# Swaps in a minibinder against a metal-dependent phosphohydrolase

The target is a metal-dependent phosphohydrolase.

Target sequence: MTLNSNRSDIAPLEIIKRYYDPGSRAFESMIPHCTRVMEKALAVARVVAAMHPDMRFIEEAALLHDIGIFKVHAPDIGCTGDAPYVCHGVLGRELLEKEGLPRHALVCERHVGTGITAEEIVAAGLPLPVRDMCPVSLEEIIVAYADKFFSKNPKAGNREKPVDEIAREMAKYGPRQKETFLSWVRRFEPGML

Starting binder sequence: MKKIIKKFIKEAKKISKKFKGKYGWIWLYHEKDGESKVFLIDILKNKKIDFKKIEKKLEEFIKKYGDNPKDYTIEEVNPNEKLFKYYNSPDYD

The two are predicted to dock like this:
Amino acid sequence: MTLNSNRSDIAPLEIIKRYYDPGSRAFESMIPHCTRVMEKALAVARVVAAMHPDMRFIEEAALLHDIGIFKVHAPDIGCTGDAPYVCHGVLGRELLEKEGLPRHALVCERHVGTGITAEEIVAAGLPLPVRDMCPVSLEEIIVAYADKFFSKNPKAGNREKPVDEIAREMAKYGPRQKETFLSWVRRFEPGML
Amino acid sequence: MKKIIKKFIKEAKKISKKFKGKYGWIWLYHEKDGESKVFLIDILKNKKIDFKKIEKKLEEFIKKYGDNPKDYTIEEVNPNEKLFKYYNSPDYD
Repeated sequence: MTLNSNRSDIAPLEIIKRYYDPGSRAFESMIPHCTRVMEKALAVARVVAAMHPDMRFIEEAALLHDIGIFKVHAPDIGCTGDAPYVCHGVLGRELLEKEGLPRHALVCERHVGTGITAEEIVAAGLPLPVRDMCPVSLEEIIVAYADKFFSKNPKAGNREKPVDEIAREMAKYGPRQKETFLSWVRRFEPGML
Repeated sequence: MKKIIKKFIKEAKKISKKFKGKYGWIWLYHEKDGESKVFLIDILKNKKIDFKKIEKKLEEFIKKYGDNPKDYTIEEVNPNEKLFKYYNSPDYD
């Protein structure tokens, strides 16, 4: 485990446990996913260490990025809320803002897909506020990038997806989503192309 | 989530059952608490029923429970089903 009890600011697992029963299906689905995303995000941050990414923040934000998922309807992963799945990012933002973590909250809102633009929200009629929800900071991008490699879907298992599989999935959203993901691969892991 | 928001959702679902048809989503945002509730209301089946009537009933409910409708943003959302399918799947995020 990469969580470190000597940090003074926040304890991501303790925050998660305020909303999730550790024995629940939702917790058992979310925690392994977020842990794998954190591990990948930290590995990517080490590759770009010359850009001085905030490693502690990346660890925290990756663990917390899906905290809103209990509020959506995704029964296959034990989530019995009323909201559409696509809302988990913005609902996570609201939750973390109330916890006093506005920087981490932005990672929640901005991590879905490769980010979702206001134009895409309107065009798809997504039940989201109409604003850009795309990662901006290096750390936000690193977490969103790492997230693409691991599914919460029980049928997908716990494997890290190959880049070409992710690119094909992103193309279903449209060409911007695919090209944004490929731009992140070129930036962080060009040897995988 | 406040007790009044839970009652509000129960009443919104009763309103939805009255209007069978294509699905719409309601985005309810409470400005002072910074909390959202998103839920499906089947509000598009009957062309004589529009969102303005639903919005007014939701505002009346908010007032009935002692709150101020101006503290809420209430928006109707009608998804493009094909694109929404991809965004709304755990398989892709």

Every structure and outcome here is computed, and none has been confirmed by experiment.

## 1. Positions 50 and 90

Swapping D to A at position 50 and P to L at position 90 in the binder is expected to raise affinity for the target. The starting design has no reliable placement, whereas this mutant docks with loop residue L90 against target I77, Y85 and N153. A50, in the second helix, makes no consistent contact. Leucine plausibly supplies a hydrophobic anchor, although the two effects cannot be separated. Both swaps are kept.

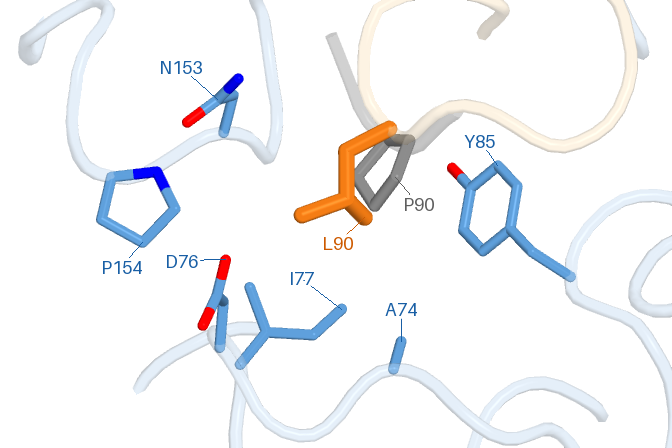
P to L at position 90 near target I77, Y85 and N153, with the old side chain gray, the new one orange and target residues blue. Dashes in these pictures mark polar contacts in a single prediction; the discussion ignores those that don't recur across predictions.

## 2. Positions 87 and 90

In this model, Y to N at position 87 with L to F at position 90 appears to leave the binder much worse at binding the target. Y87, in the third helix, lies against target I116, A124, L126 and Y173, but the mutant cannot be placed reliably. Asparagine probably covers this largely hydrophobic patch poorly, and phenylalanine may crowd the leucine site. Neither swap is kept.

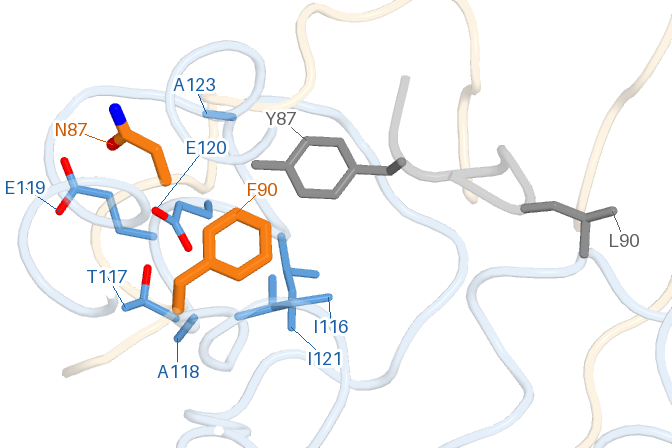
Y to N at position 87 and L to F at position 90, overlaid on the earlier pose, with target I116, E120 and I121.

## 3. Positions 29 and 59

With Y to R at position 29 and E to K at position 59, the mutant's predicted binding outperforms the best design so far. Neither position, in the first strand and second helix respectively, consistently touches the target before or after. The swaps add positive charge, but the contacts do not explain the gain. Both are carried forward.

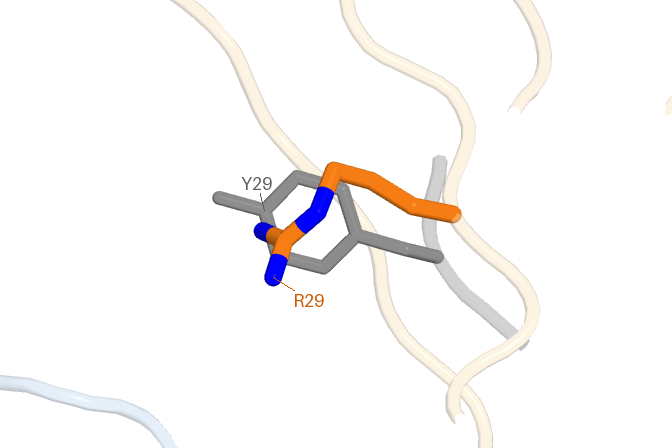
Y to R at position 29, with no target residue close enough to draw.

## 4. Positions 15 and 23

Swapping I to F at position 15 and Y to F at position 23 is expected to lower affinity. These positions, in the first helix and first strand, make no lasting target contact in either design. Elsewhere, binder V77 loses its contact with target P127, which suggests an indirect effect. The pair is dropped.

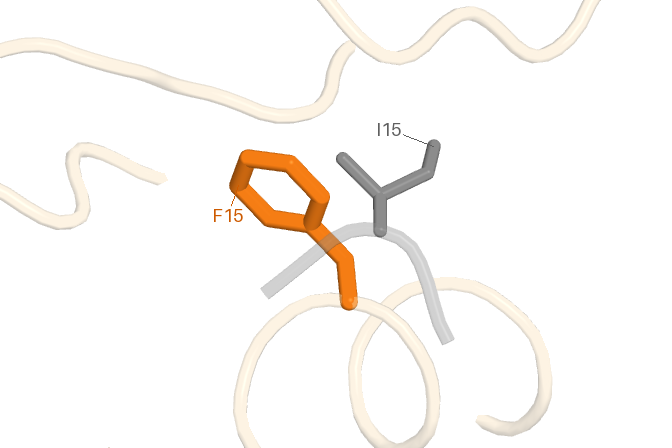
I to F at position 15, with the old binder overlaid on the new pose and no target residue within drawing range.

## 5. Positions 79 and 86

P to Q at position 79 with Y to K at position 86 appears, in this model, to leave the binder far worse at binding. Beforehand, loop residue P79 grazes target A124 and G125, and helical Y86 rests against target Y173. The mutant has no dependable docking. Losing an aromatic contact or the stiffness of proline could be responsible, and neither swap is retained.

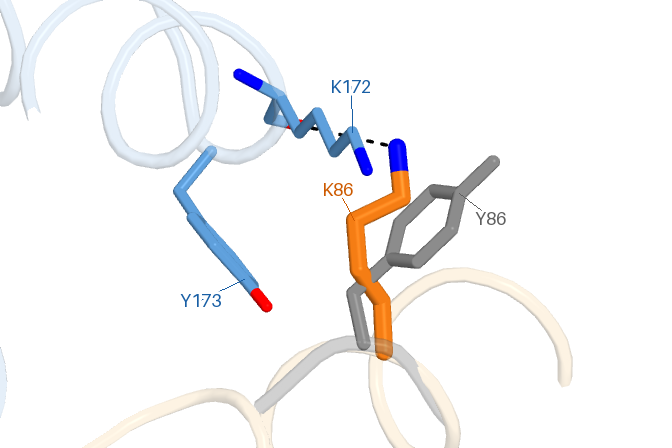
Y to K at position 86, with target K172 and Y173.

## 6. Positions 40 and 92

The predicted binding of the mutant with L to A at position 40 and Y to A at position 92 falls far below the best design so far. L40, in the second strand, contacts target P127. Loop residue Y92 meets target V112, G113, I116 and Y173 and hydrogen bonds to Q177. With two alanines the placement becomes uncertain, probably because methyl groups replace neither the bulk nor the hydroxyl. Both swaps are discarded.

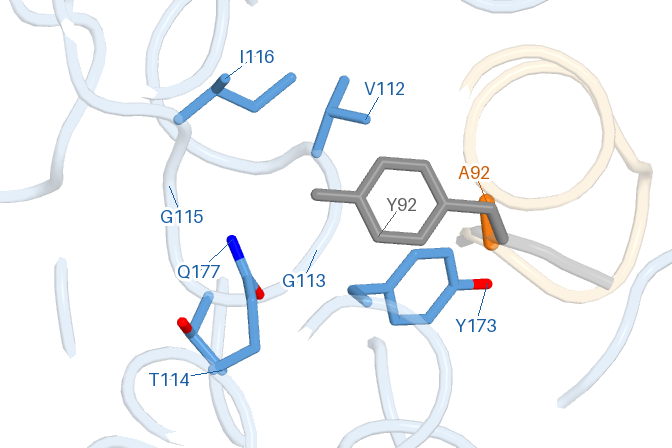
Y to A at position 92, with target V112, G113, I116, Y173 and Q177.

## 7. Positions 40 and 88

Swapping L to F at position 40 and N to Y at position 88 is expected to lower affinity sharply. N88, in the third helix, sits against target P84 and Y85 and hydrogen bonds to the backbone of Y85 and V86. The mutant lacks a reliable pose. Tyrosine is probably too large to reproduce the amide's bonds, though phenylalanine may also fit poorly beside target P127. Neither is kept.

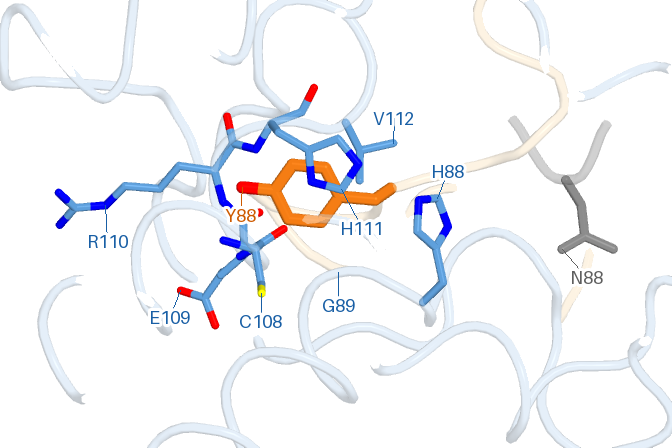
N to Y at position 88, overlaid on the earlier pose, with target H88, H111 and V112.

## 8. Positions 90 and 93

In this model, L to E at position 90 with D to S at position 93 appears to leave the binder worse at binding. E90 only brushes target Y85, giving up leucine's contacts with I77 and N153. The terminal D93 forms a salt bridge with target K152 and backbone hydrogen bonds with G113 and K148, whereas S93 makes only glancing contacts. Binder D91 also loses its hydrogen bond to target N153. New contacts from binder Y86 to target K172 and Y173 evidently do not compensate, and the pair is dropped.

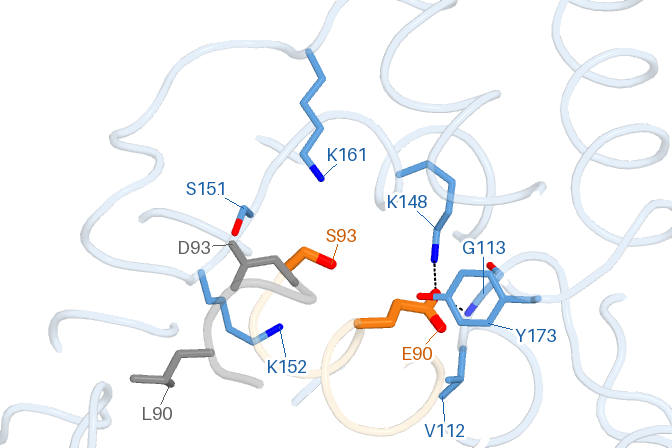
L to E at position 90 and D to S at position 93, with the old binder overlaid on the new pose, near target K148, K152 and K161.

## 9. Positions 84 and 91

With F to L at position 84 and D to F at position 91, predicted binding falls well short of the best design so far. Helical F84 lies against target P84 and P127, and loop residue D91 hydrogen bonds to target N153. No clear docking survives. Leucine lacks a flat face for the proline rings and the phenylalanine side chain cannot make that bond, so either loss may matter. Both swaps are set aside.

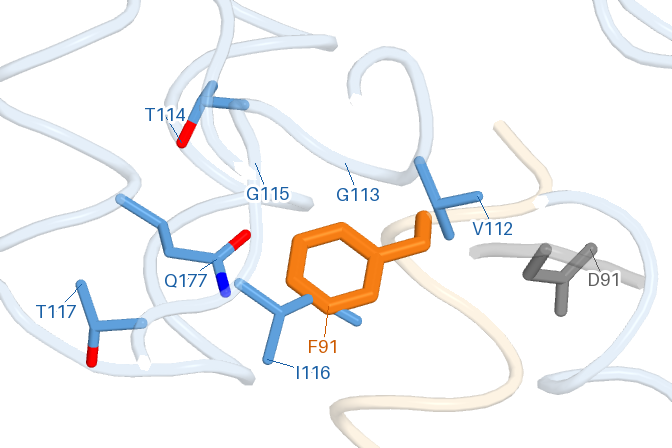
D to F at position 91, overlaid on the earlier pose, with target V112, G113, I116 and Q177.

## 10. Positions 23 and 90

Swapping Y to F at position 23 and L to P at position 90 is expected to lower affinity greatly. Y23 has no consistent contact to lose, while L90 engages target I77, Y85 and N153. Like the starting design, which also has P90, this mutant cannot be placed reliably. That points to the proline without isolating it. Neither swap is kept.

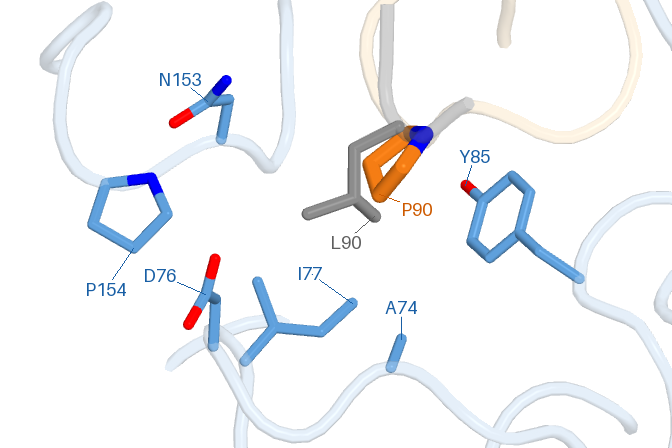
L to P at position 90, with target I77, Y85 and N153.

## 11. Positions 78 and 83

In this model, N to I at position 78 with L to D at position 83 appears to leave the binder no better or worse at binding. Loop position 78 still skims target G125, and helical position 83 still touches target A124. These small contacts seem to tolerate very different chemistry. The best design so far is unchanged.

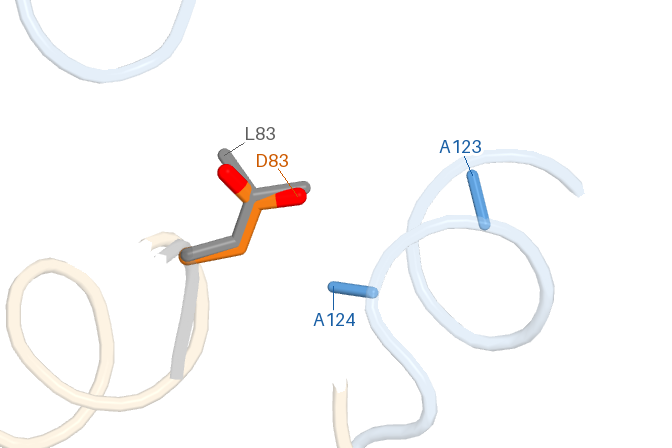
L to D at position 83, with target A123 and A124.

## 12. Positions 23 and 80

With Y to F at position 23 and N to E at position 80, the mutant's predicted binding far outperforms the best design so far. The pose shifts, and F23 now meets target H73. Binder W25 leaves target P127 for H73, A83 and a hydrogen bond to the D82 backbone, while binder W27 releases target L128 and P129. In the loop, E80 gives up the contact and backbone hydrogen bond that N80 makes with target A124.

The new aromatic contacts may drive the gain. However, F23 also appears in mutants 4 and 10, so it does not guarantee improvement, and E80 may help permit the shift. Both swaps are carried forward.

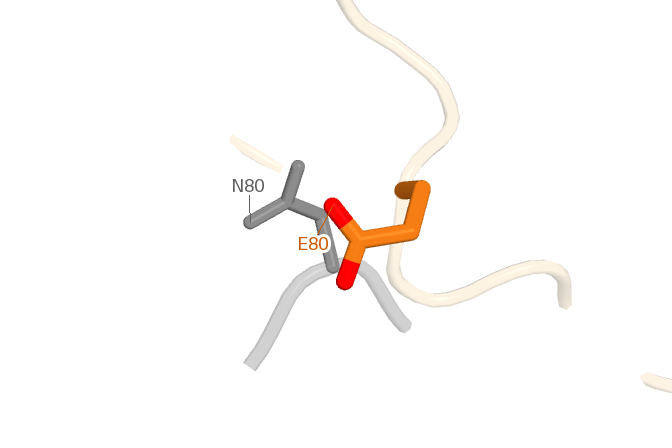
N to E at position 80, with the old binder overlaid on the new pose and no target residue near enough to show.

## 13. Positions 29 and 40

Swapping R to A at position 29 and L to Q at position 40 is expected to lower affinity substantially. In the shifted pose, R29 hydrogen bonds to the backbone of target L126 and touches V130, while L40 rests against target D82. The mutant has no trustworthy placement. Alanine lacks arginine's reach and hydrogen bond donors, but the polar glutamine may share responsibility. Both are discarded.

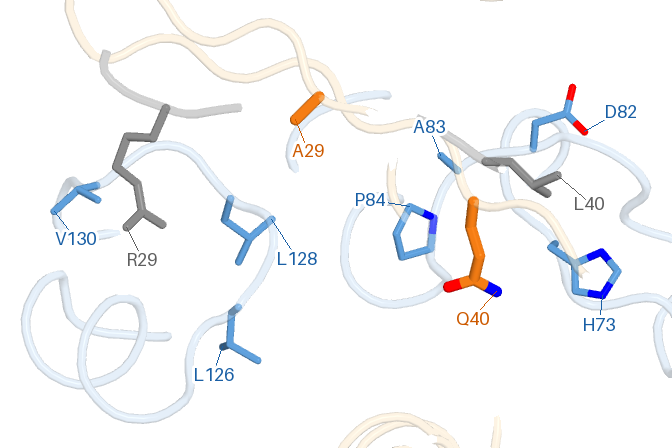
R to A at position 29 and L to Q at position 40, with target D82, L126 and V130.

## 14. Positions 28 and 37

L to I at position 28 with K to A at position 37 appears, in this model, to leave the binder much worse at binding. Neither strand position consistently contacts the target in either design. Yet binder W27 and R29 lose their hydrogen bonds to the backbone of target G125 and L126. Binder K13 and L40 gain bonds to target D82, and W27 reaches target L128, without making up the difference. The swaps may disturb the sheet that presents these residues, and they are dropped.

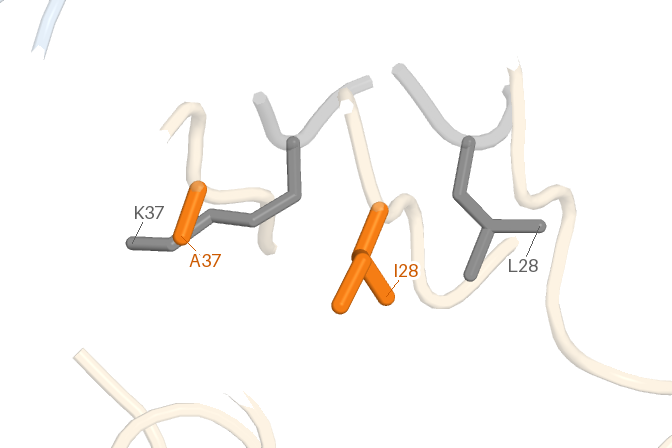
L to I at position 28 and K to A at position 37, with no target residue close enough to draw.

## 15. Positions 29 and 91

With R to K at position 29 and D to G at position 91, predicted binding lags far behind the best design so far. K29 keeps the charge but loses the contacts with target L126 and V130. G91 only grazes target Y85 and K152, whereas D91 hydrogen bonds to S151, N153 and K161. The pose shifts, and binder W25 returns from target H73, D82 and A83 to P127. Arginine's guanidinium group, aspartate's bonding or both may help hold the better pose. Neither swap is kept.

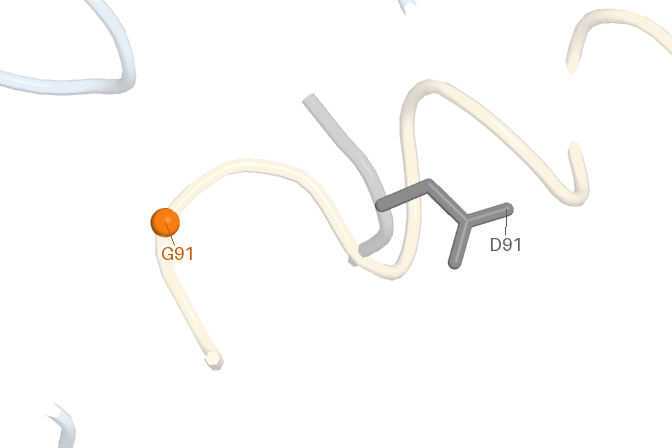
D to G at position 91, with the old binder overlaid on the new pose and no target residue within drawing range.

## What the predictions favor

Mutant 12 is the best design overall, with a confidently modelled interface and far better predicted binding than the start. It carries F23, R29, A50, K59, E80 and L90.

Final binder sequence: MKKIIKKFIKEAKKISKKFKGKFGWIWLRHEKDGESKVFLIDILKNKKIAFKKIEKKLKEFIKKYGDNPKDYTIEEVNPEEKLFKYYNSLDYD

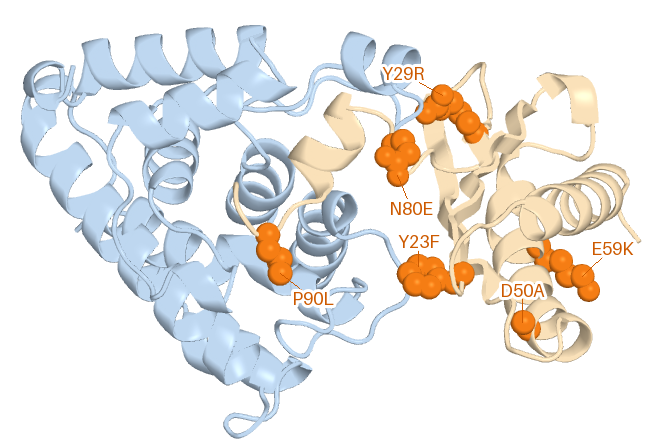
The whole final complex, with the target pale blue, the binder pale orange and side chains that differ from the start as orange spheres.

Because the swaps come in pairs, preferences at single positions are inferences. On the binder's sheet, the predictions favor aromatic F23 and W25 beside target H73, W27 against target G125 and P127, arginine at 29 to reach the target L126 backbone, and leucine at 40.

In the third helix, they favor aromatic side chains: F84 against target P84 and P127, Y86 against Y173, and Y87 against I116 and L126, with hydrogen bonds to E120 and Q177. The small amide of binder N88 suits the backbone of target Y85 and V86.

In the tail, they favor hydrophobic L90 against target I77 and Y85, and aromatic Y92 beside target Y173. Acidic D91 and D93 suit target N153 and K148 respectively, although D93 also lies near the like charge of target D147.

Binder positions 78 and 83 seem tolerant, at least in the earlier pose. The predictions argue against stripping the aromatic anchors, enlarging N88, removing the tail's acids, or putting proline, phenylalanine or glutamate at 90. Even swaps without direct contacts, such as the pair at 28 and 37, can weaken predicted binding.